# Swapping side chains in a minibinder for a DUF1285 protein

The target was a bacterial DUF1285 domain-containing protein.

Target sequence: MGNETAMGNYEEKAGMKRPSIRVDRDGLWYFQGREIIRKDILSLFYDSLHLDEEGYYIEINGEREYLEVEDTVFLVQGAELVREEAFLIRLNDGTQEQLDLDTLRITKENVPYCLVKEGRFPARFLRLPFYQVAQHAQHDEDTDEYFLLLNGRKYPLQRAS

Starting binder: MKMSEEELRREGDRMVEEALRTGRFEGQEAMEAFALALLKRDGPRAAFRFLYEYYEREEEEAQ

Here is the predicted structure of the unmutated complex.
Amino acid sequence: MGNETAMGNYEEKAGMKRPSIRVDRDGLWYFQGREIIRKDILSLFYDSLHLDEEGYYIEINGEREYLEVEDTVFLVQGAELVREEAFLIRLNDGTQEQLDLDTLRITKENVPYCLVKEGRFPARFLRLPFYQVAQHAQHDEDTDEYFLLLNGRKYPLQRAS
Amino acid sequence: MKMSEEELRREGDRMVEEALRTGRFEGQEAMEAFALALLKRDGPRAAFRFLYEYYEREEEEAQ
Repeated sequence: MGNETAMGNYEEKAGMKRPSIRVDRDGLWYFQGREIIRKDILSLFYDSLHLDEEGYYIEINGEREYLEVEDTVFLVQGAELVREEAFLIRLNDGTQEQLDLDTLRITKENVPYCLVKEGRFPARFLRLPFYQVAQHAQHDEDTDEYFLLLNGRKYPLQRAS
Repeated sequence: MKMSEEELRREGDRMVEEALRTGRFEGQEAMEAFALALLKRDGPRAAFRFLYEYYEREEEEAQ
């Protein structure tokens, strides 16, 4: 048991500054490998979430706790075109908001992302929700590109080069 | 008002032992309710230390 004294605080030893909280690619939350399923805890974490240059963190009662996030905390799990004017997207935190098409980006790997929560966080589209958006795309014969036409405005569906 | 990390560790140990003895933390849901209370009262450091101690004890008892 002398190793604990030589190694200092066990949280620091166990992780060497590794976060206790991990969010996986499917948006599931874990405390040191154990899934967190209680919705009021998760709601508190989502409400306390921030993103800066160092990464995602929660800040509760004046304490910051950085997270290990594999891709994004938010996922778009559903999308619906409403009145041919806007897409309403459903996020994995149980909320809904209007898709900001100006923030929609498709990576070289064909993975679509947007910004959510008034531009504060990225969200990754799951396959079905992206199809729910992209099925409304039109083709510009002059440029050979695809776009969404909403409220008289074109929004290109361009992949990053 | 925050407890020191040593006080939180002792309190977490006490509560896990009490829950195992009385059944108040019977199941993960009850233990997580206590962790939520710690999160709100004392912040993530205290709550995560409690959770760590609780799960370590649980794994030892499952052996």

Every structure and every effect on binding described here came from a prediction model, and none was measured.

## Step 1: M1->K + Y52->R

With M1->K + Y52->R, computed binding went up from the starting design. The binder's Y52, in helix 3, had rested against target Y10, whereas the arginine only grazed target F31 and Q32. Position 1 made no lasting contact in either form.

Elsewhere, the backbone of binder K40 gained a hydrogen bond to target N61, and binder R45 settled against target E63 in a salt bridge. These additions may explain the gain, though neither swap can be credited alone. The variant became the reference, the best design so far and the base for further swaps.

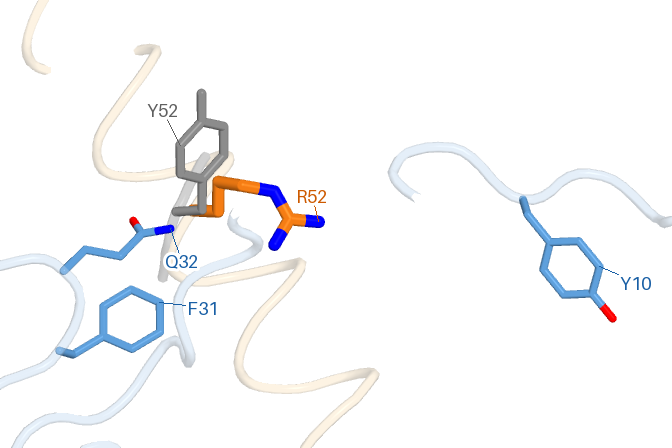
Y52->R near target Y10, F31 and Q32, with the old side chain in gray, the new one in orange and target residues in blue. Only one of the repeated predictions is pictured each time, with dashes for its possible hydrogen bonds; only those that persist from model to model count as bonds in the text.

## Step 2: E5->R + A33->L

The pair E5->R + A33->L ranked higher than the reference and was carried forward. In helix 1, the binder's E5 had lacked a steady partner, but arginine reached target N61. In helix 2, leucine lay against target R38, which the small alanine had only skimmed.

Binder E29 also packed against that arginine, while binder Q28 gained contact with target I37 and a hydrogen bond to the backbone of target E35. Either longer side chain could have helped by extending the interface.

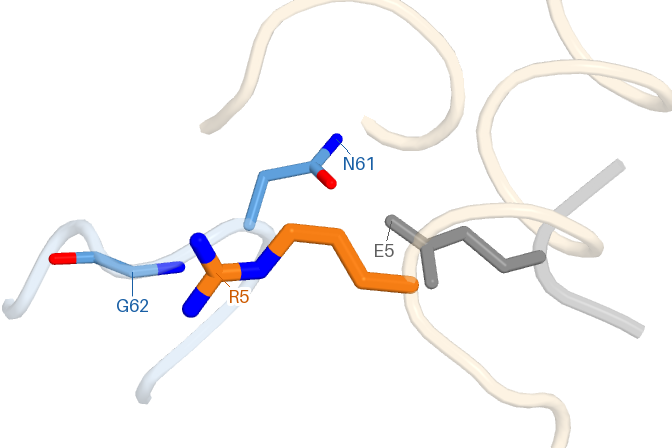
E5->R beside target N61 and G62, with the old binder overlaid on the new pose.

## Step 3: E29->Q + F48->V

After E29->Q + F48->V, computed binding fell sharply, and the binder could no longer be placed with confidence. Its E29, in helix 2, had formed a salt bridge with target R38, which neutral glutamine cannot do. Its F48, in helix 3, had nestled among target I21, F31, F45 and E65, a largely hydrophobic patch that valine is probably too small to cover. Either loss could have been responsible, and neither swap was kept.

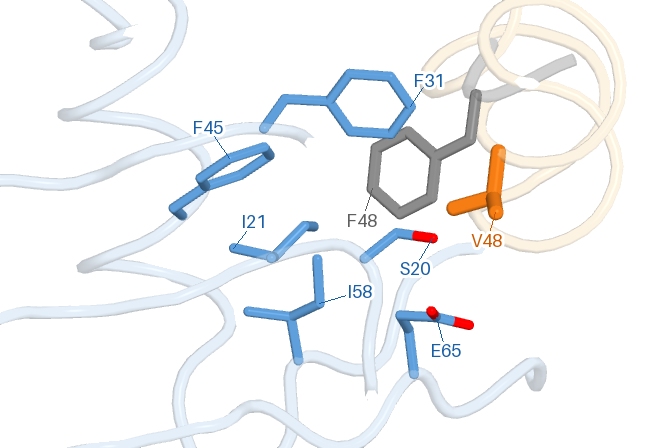
F48->V among target S20, I21, F31, F45, I58 and E65.

## Step 4: Q28->Y + R52->Y

Q28->Y + R52->Y was predicted to impair binding severely and gave no reliable pose. The binder's Q28, in helix 2, had touched target I37 and hydrogen-bonded to the backbone of target E35, where a rigid ring may fit poorly. The other swap restored the starting tyrosine, so suspicion leaned toward position 28, although the two effects were not separated.

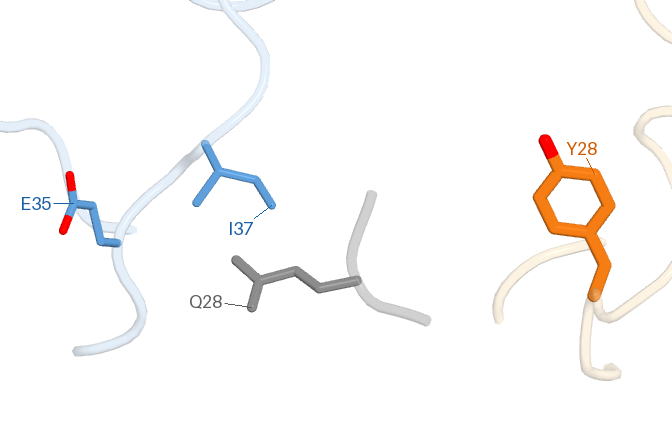
Q28->Y near target E35 and I37, with the variant overlaid on the earlier pose.

## Step 5: L36->F + R41->I

The variant with L36->F + R41->I, both in helix 2, ranked far lower, and its placement was uncertain. The binder's L36 had fitted against D40, I41 and L44 on a target helix, where phenylalanine may have been too bulky. Binder R41 had bonded to target N61 through its backbone. Isoleucine could in principle do the same, but its branched side chain might have disturbed the local geometry.

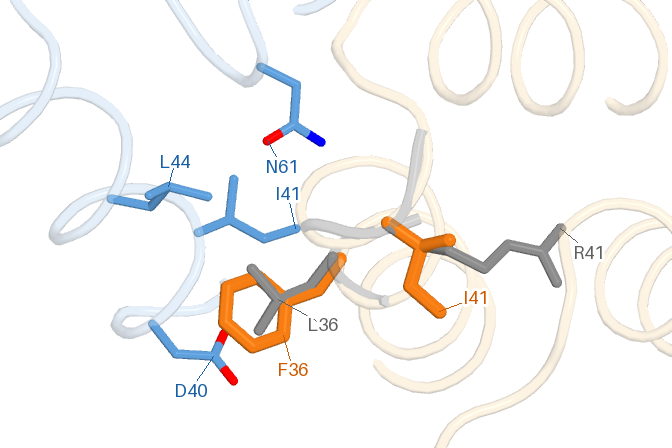
L36->F + R41->I with target D40, I41, L44 and N61.

## Step 6: L8->F

On its own, L8->F sent computed binding far down. The binder's leucine, in helix 1, had only brushed target I60 and N61, and phenylalanine found no steady partner. Binder L36 also lost its contact with target L44. Such small contact changes hardly explain the drop, though the ring may have upset the packing between the binder's own helices.

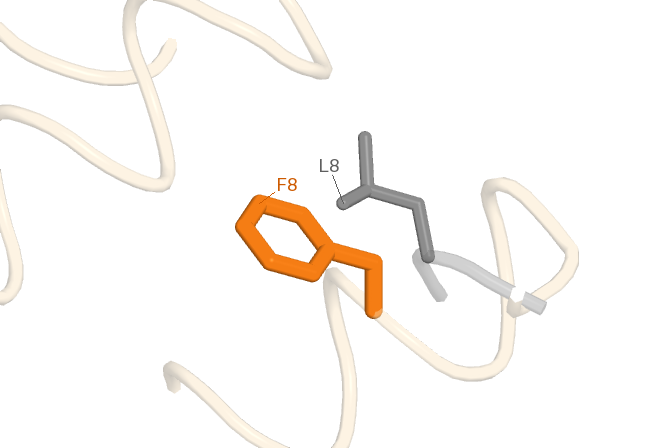
L8->F with the old binder overlaid on the new pose and no target residue near enough to draw.

## Step 7: E32->K

The charge reversal E32->K ranked far below the reference, with no dependable pose. From helix 2, the binder's glutamate had contacted target I36, I37, R38 and I41 and hydrogen-bonded to the backbone of I37 and R38. A carboxylate is well suited to accepting bonds from a loop's exposed NH groups. Lysine cannot accept them and may also have been repelled by target R38.

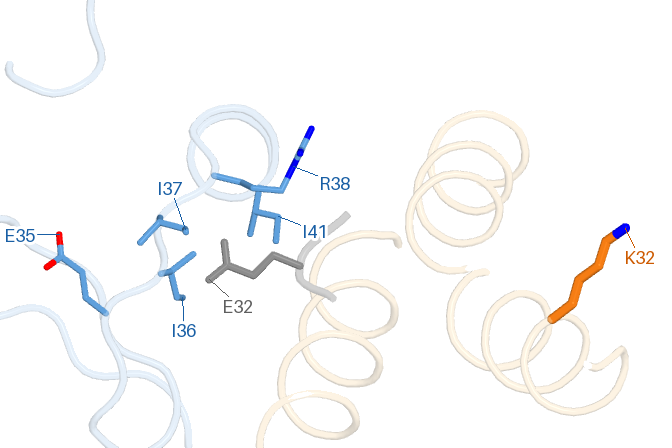
E32->K beside target E35, I36, I37, R38 and I41, with the variant overlaid on the earlier pose.

## Step 8: R9->N + E59->Q

Computed binding dropped steeply with R9->N + E59->Q, and no convincing complex emerged. Both binder residues had been peripheral: R9 in helix 1 grazed target N61, and E59 in helix 3 grazed target R34. Each swap removed a charge, but these faint contacts do not explain the result.

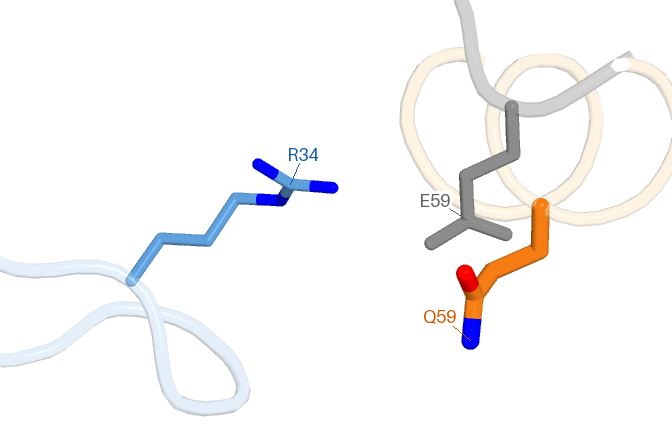
E59->Q next to target R34.

## Step 9: L8->V + E29->D

Together, L8->V + E29->D were predicted to impair binding greatly, leaving the pose unresolved. Aspartate kept the charge of binder E29 but is one carbon shorter, perhaps too short for the salt bridge with target R38. Binder L8 had scarcely met target I60 and N61, yet step 6 had shown that position to be sensitive, so valine was an equally plausible cause.

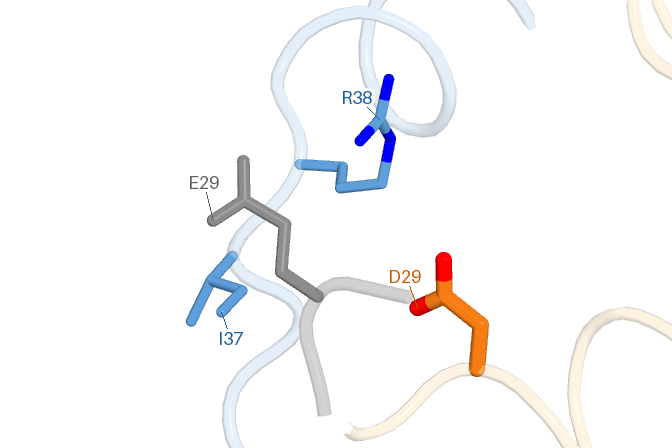
E29->D near target I37 and R38, with the variant overlaid on the earlier pose.

## Step 10: R45->M

The single swap R45->M ranked much lower and yielded no trustworthy pose. The binder's arginine, early in helix 3, had engaged target E63 through packing, a salt bridge and a backbone hydrogen bond. Methionine is also long and flexible but carries no charge, which suggests that a positive group mattered beside this acidic target strand.

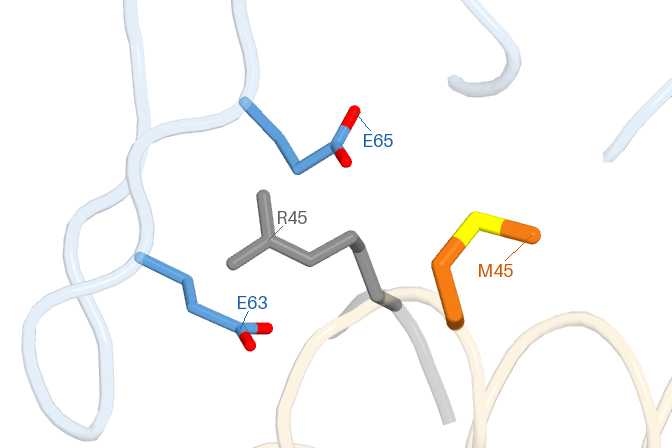
R45->M beside target E63 and E65, with the variant overlaid on the earlier pose.

## Step 11: L33->A + R45->V

With L33->A + R45->V, computed binding went down a long way, and the binder's position became uncertain. Alanine trimmed the side chain that had lain against target R38, while valine could not form a salt bridge with target E63. Given step 10, losing the binder's arginine may have been enough by itself.

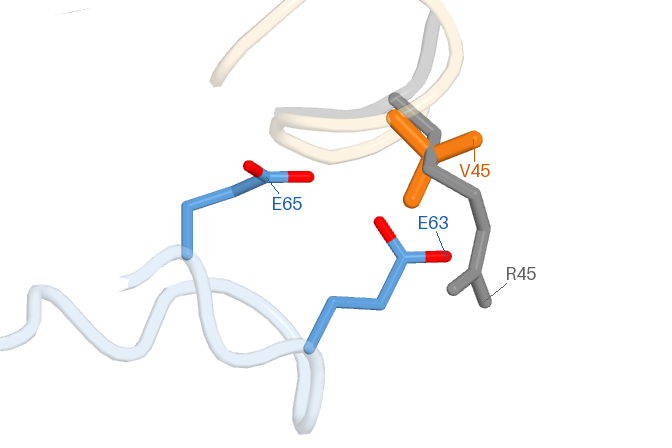
R45->V with target E63 and E65.

## Step 12: Q28->F

Q28->F was predicted to impair binding heavily, with no well-defined complex. Phenylalanine could in principle pack against target I37, as the binder's glutamine had, but it has no polar group for the backbone of target E35. Along with step 4, this suggested that an aromatic ring suits the position poorly.

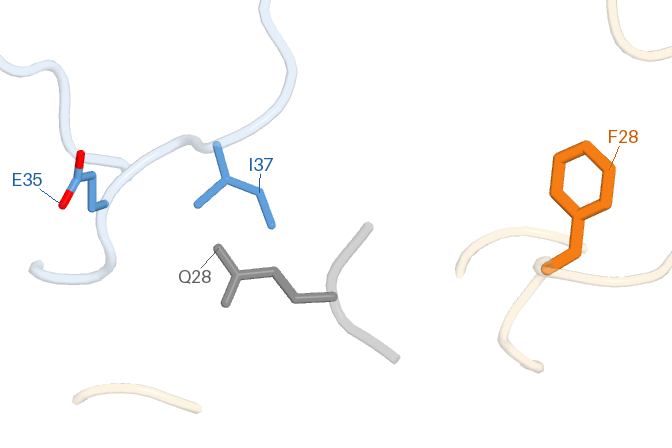
Q28->F near target E35 and I37, with the variant overlaid on the earlier pose.

## Step 13: R5->T + R9->Y

The helix 1 swaps R5->T + R9->Y ranked far lower, and the model could not settle on a pose. Binder R5 had leaned on target N61, which binder R9 touched only lightly. Threonine's shorter reach or the loss of positive charge near target E63 may have mattered. As in step 8, the role of R9 was not isolated.

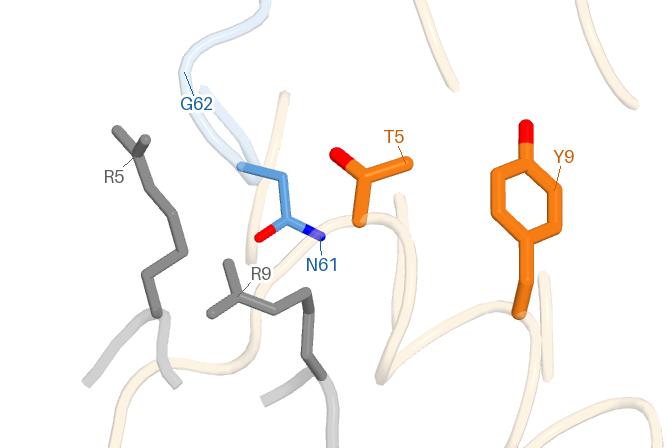
R5->T + R9->Y near target N61 and G62, with the variant overlaid on the earlier pose.

## Step 14: Q28->N + F48->W

Q28->N + F48->W brought computed binding down sharply and left no credible pose. Asparagine kept the amide of binder Q28 but may not have reached the backbone of target E35. Tryptophan may have crowded the site that binder F48 filled among target I21, F31, F45 and E65. Smaller and larger residues at position 48 had now both fared badly, though each came with a second swap.

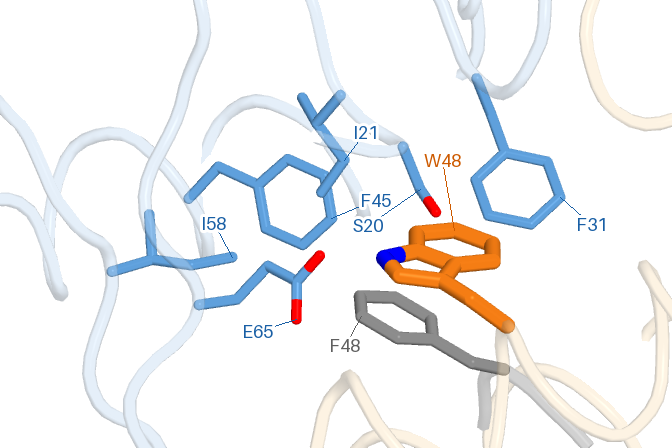
F48->W among target S20, I21, F31, F45, I58 and E65.

## Step 15: D42->F

D42->F was predicted to improve binding and became the new reference. At the end of the binder's helix 2, both aspartate and phenylalanine made only glancing contact with target N61 and E63. Removing a negative charge near target E63 may have helped, and binder F48 gained contact with target S20.

However, binder R5 lost its packing against target N61, and binder Q28 let go of target E35 and I37. The contacts therefore give no clear explanation, and those of Q28 were apparently dispensable in this variant.

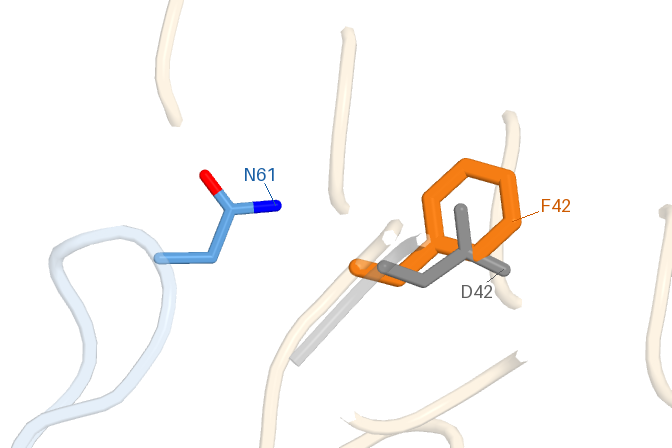
D42->F next to target N61.

## Step 16: R41->H + G43->S

Against the new reference, R41->H + G43->S ranked far lower and could not be positioned reliably. The backbone of binder R41 had bonded to target N61, while G43, in the loop between helices 2 and 3, had skimmed target I60, N61 and E63. Glycine allows backbone angles that other residues resist, so serine may have distorted this turn, though histidine could also have contributed.

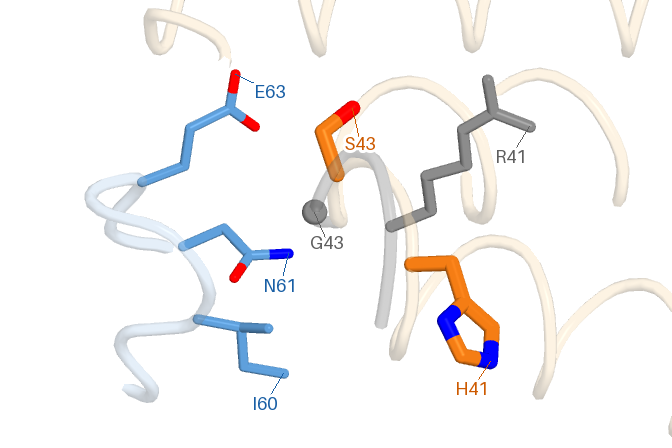
R41->H + G43->S with target I60, N61 and E63.

## Step 17: M31->I + L33->A

Computed binding rose with M31->I + L33->A, and both helix 2 swaps entered the reference. Binder position 31 had no steady target contact before or after, and alanine at 33 still packed against target R38, so leucine's bulk was not needed for that contact.

Binder Q28 regained its contact with target I37 and its bond to the backbone of target E35, and it also met target R34. The pair may have subtly reseated the helix against this target loop.

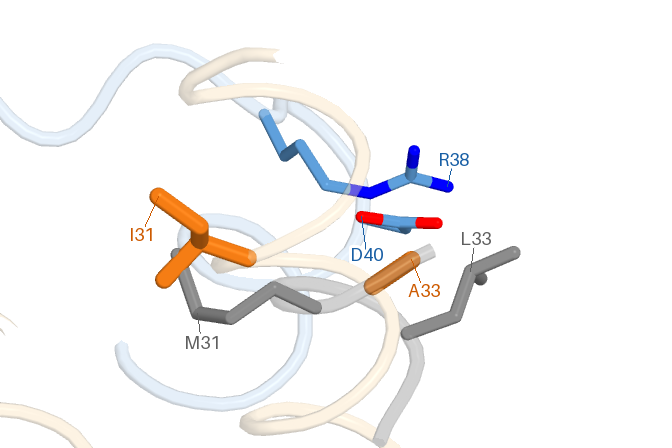
M31->I + L33->A near target R38 and D40.

## Step 18: R45->P + Y55->R

The helix 3 swaps R45->P + Y55->R were predicted to impair binding strongly. Proline still touched target E63, but it has no backbone NH, and the hydrogen bond disappeared. Binder Y55 had lain against target F31 and R34. Arginine instead bonded to the backbone of target Q32 and placed a positive charge near target R34, probably causing repulsion.

New links appeared from binder R5 to the backbone of target G62 and from binder R9 to target E63, while binder Q28 traded its previous contacts for a hydrogen bond to target R34. These polar additions did not offset the losses.

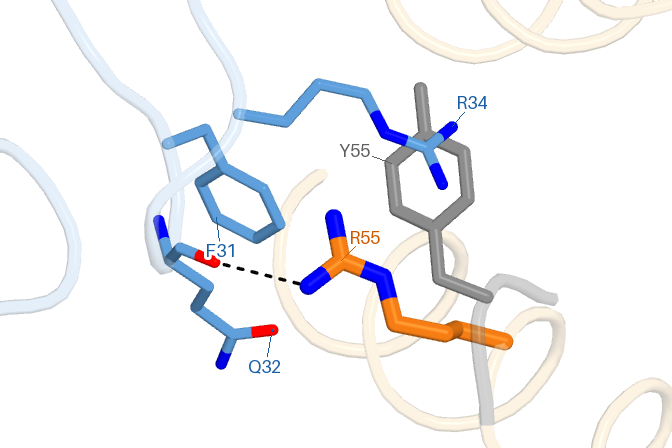
Y55->R beside target F31, Q32 and R34.

## Step 19: E29->Q + L36->R

With E29->Q + L36->R, computed binding plunged and the pose shifted. Binder E29 had touched target I37 and paired with R38, and binder L36 had rested on target D40 and I41. Neither replacement held a steady contact. Binder Q28, L39 and F48 also lost their links to target R34, N61 and S20, respectively. Removing an acid and adding a base near target R38 probably made a poor electrostatic match, and the reference stayed unchanged.

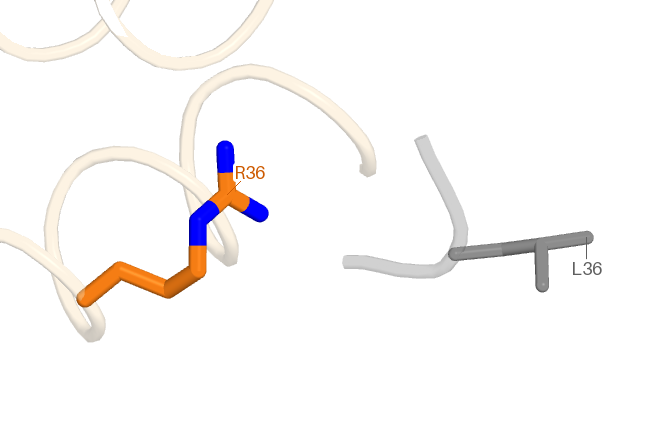
L36->R with the old binder overlaid on the new pose and no target residue near enough to draw.

## The best design and what the target wants

The design from step 17 ranked best overall, far above the start, with a confidently predicted interface. It carried M1->K + E5->R + M31->I + D42->F + Y52->R, and position 33 had returned to alanine.

Final binder: KKMSREELRREGDRMVEEALRTGRFEGQEAIEAFALALLKRFGPRAAFRFLREYYEREEEEAQ

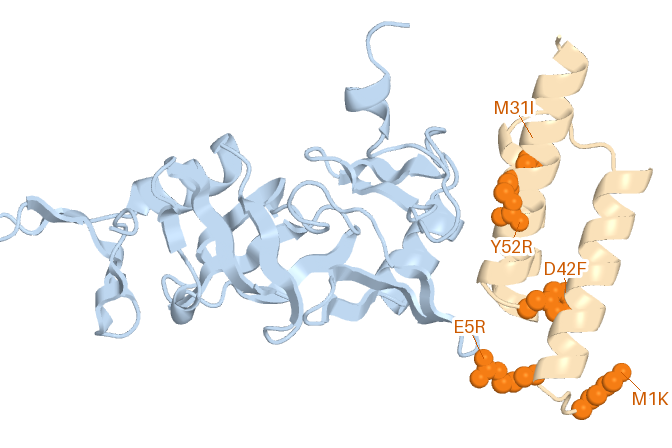
The final complex, with the target in pale blue, the binder in pale orange and side chains that differ from the start as orange spheres.

Along the target loop from R34 to R38, the predictions favored polar partners on helix 2. The clearest cases were glutamate at binder position 32 and glutamine at 28, both bonding to the target backbone. Glutamate at 29 paired with target R38, though it was only changed alongside other swaps.

The hydrophobic part of the interface rested on binder L36 and L39 against the target helix, F48 among target I21, F31 and F45, and L51 and Y55 on target F31. Leucine at 36, phenylalanine at 48 and tyrosine at 55 were preferred, again on evidence from paired swaps. At the edge, binder R52 lay against target F31 and Q32, and binder E58 paired with target R34.

Facing target I60 to E65, the favored designs kept the binder's G43 and P44 turn, with backbone hydrogen bonds on either side. They had arginine at 45, although its salt bridge did not persist in the final model, and phenylalanine rather than aspartate at 42.

Single swaps argued against lysine at binder position 32, phenylalanine at 8 or 28, and methionine at 45. Paired swaps also cautioned against new positive charges near target R34 and R38. Overall, the predictions favored preserving the central contacts and adjusting the residues around them, with care even where a side chain hardly reached the target.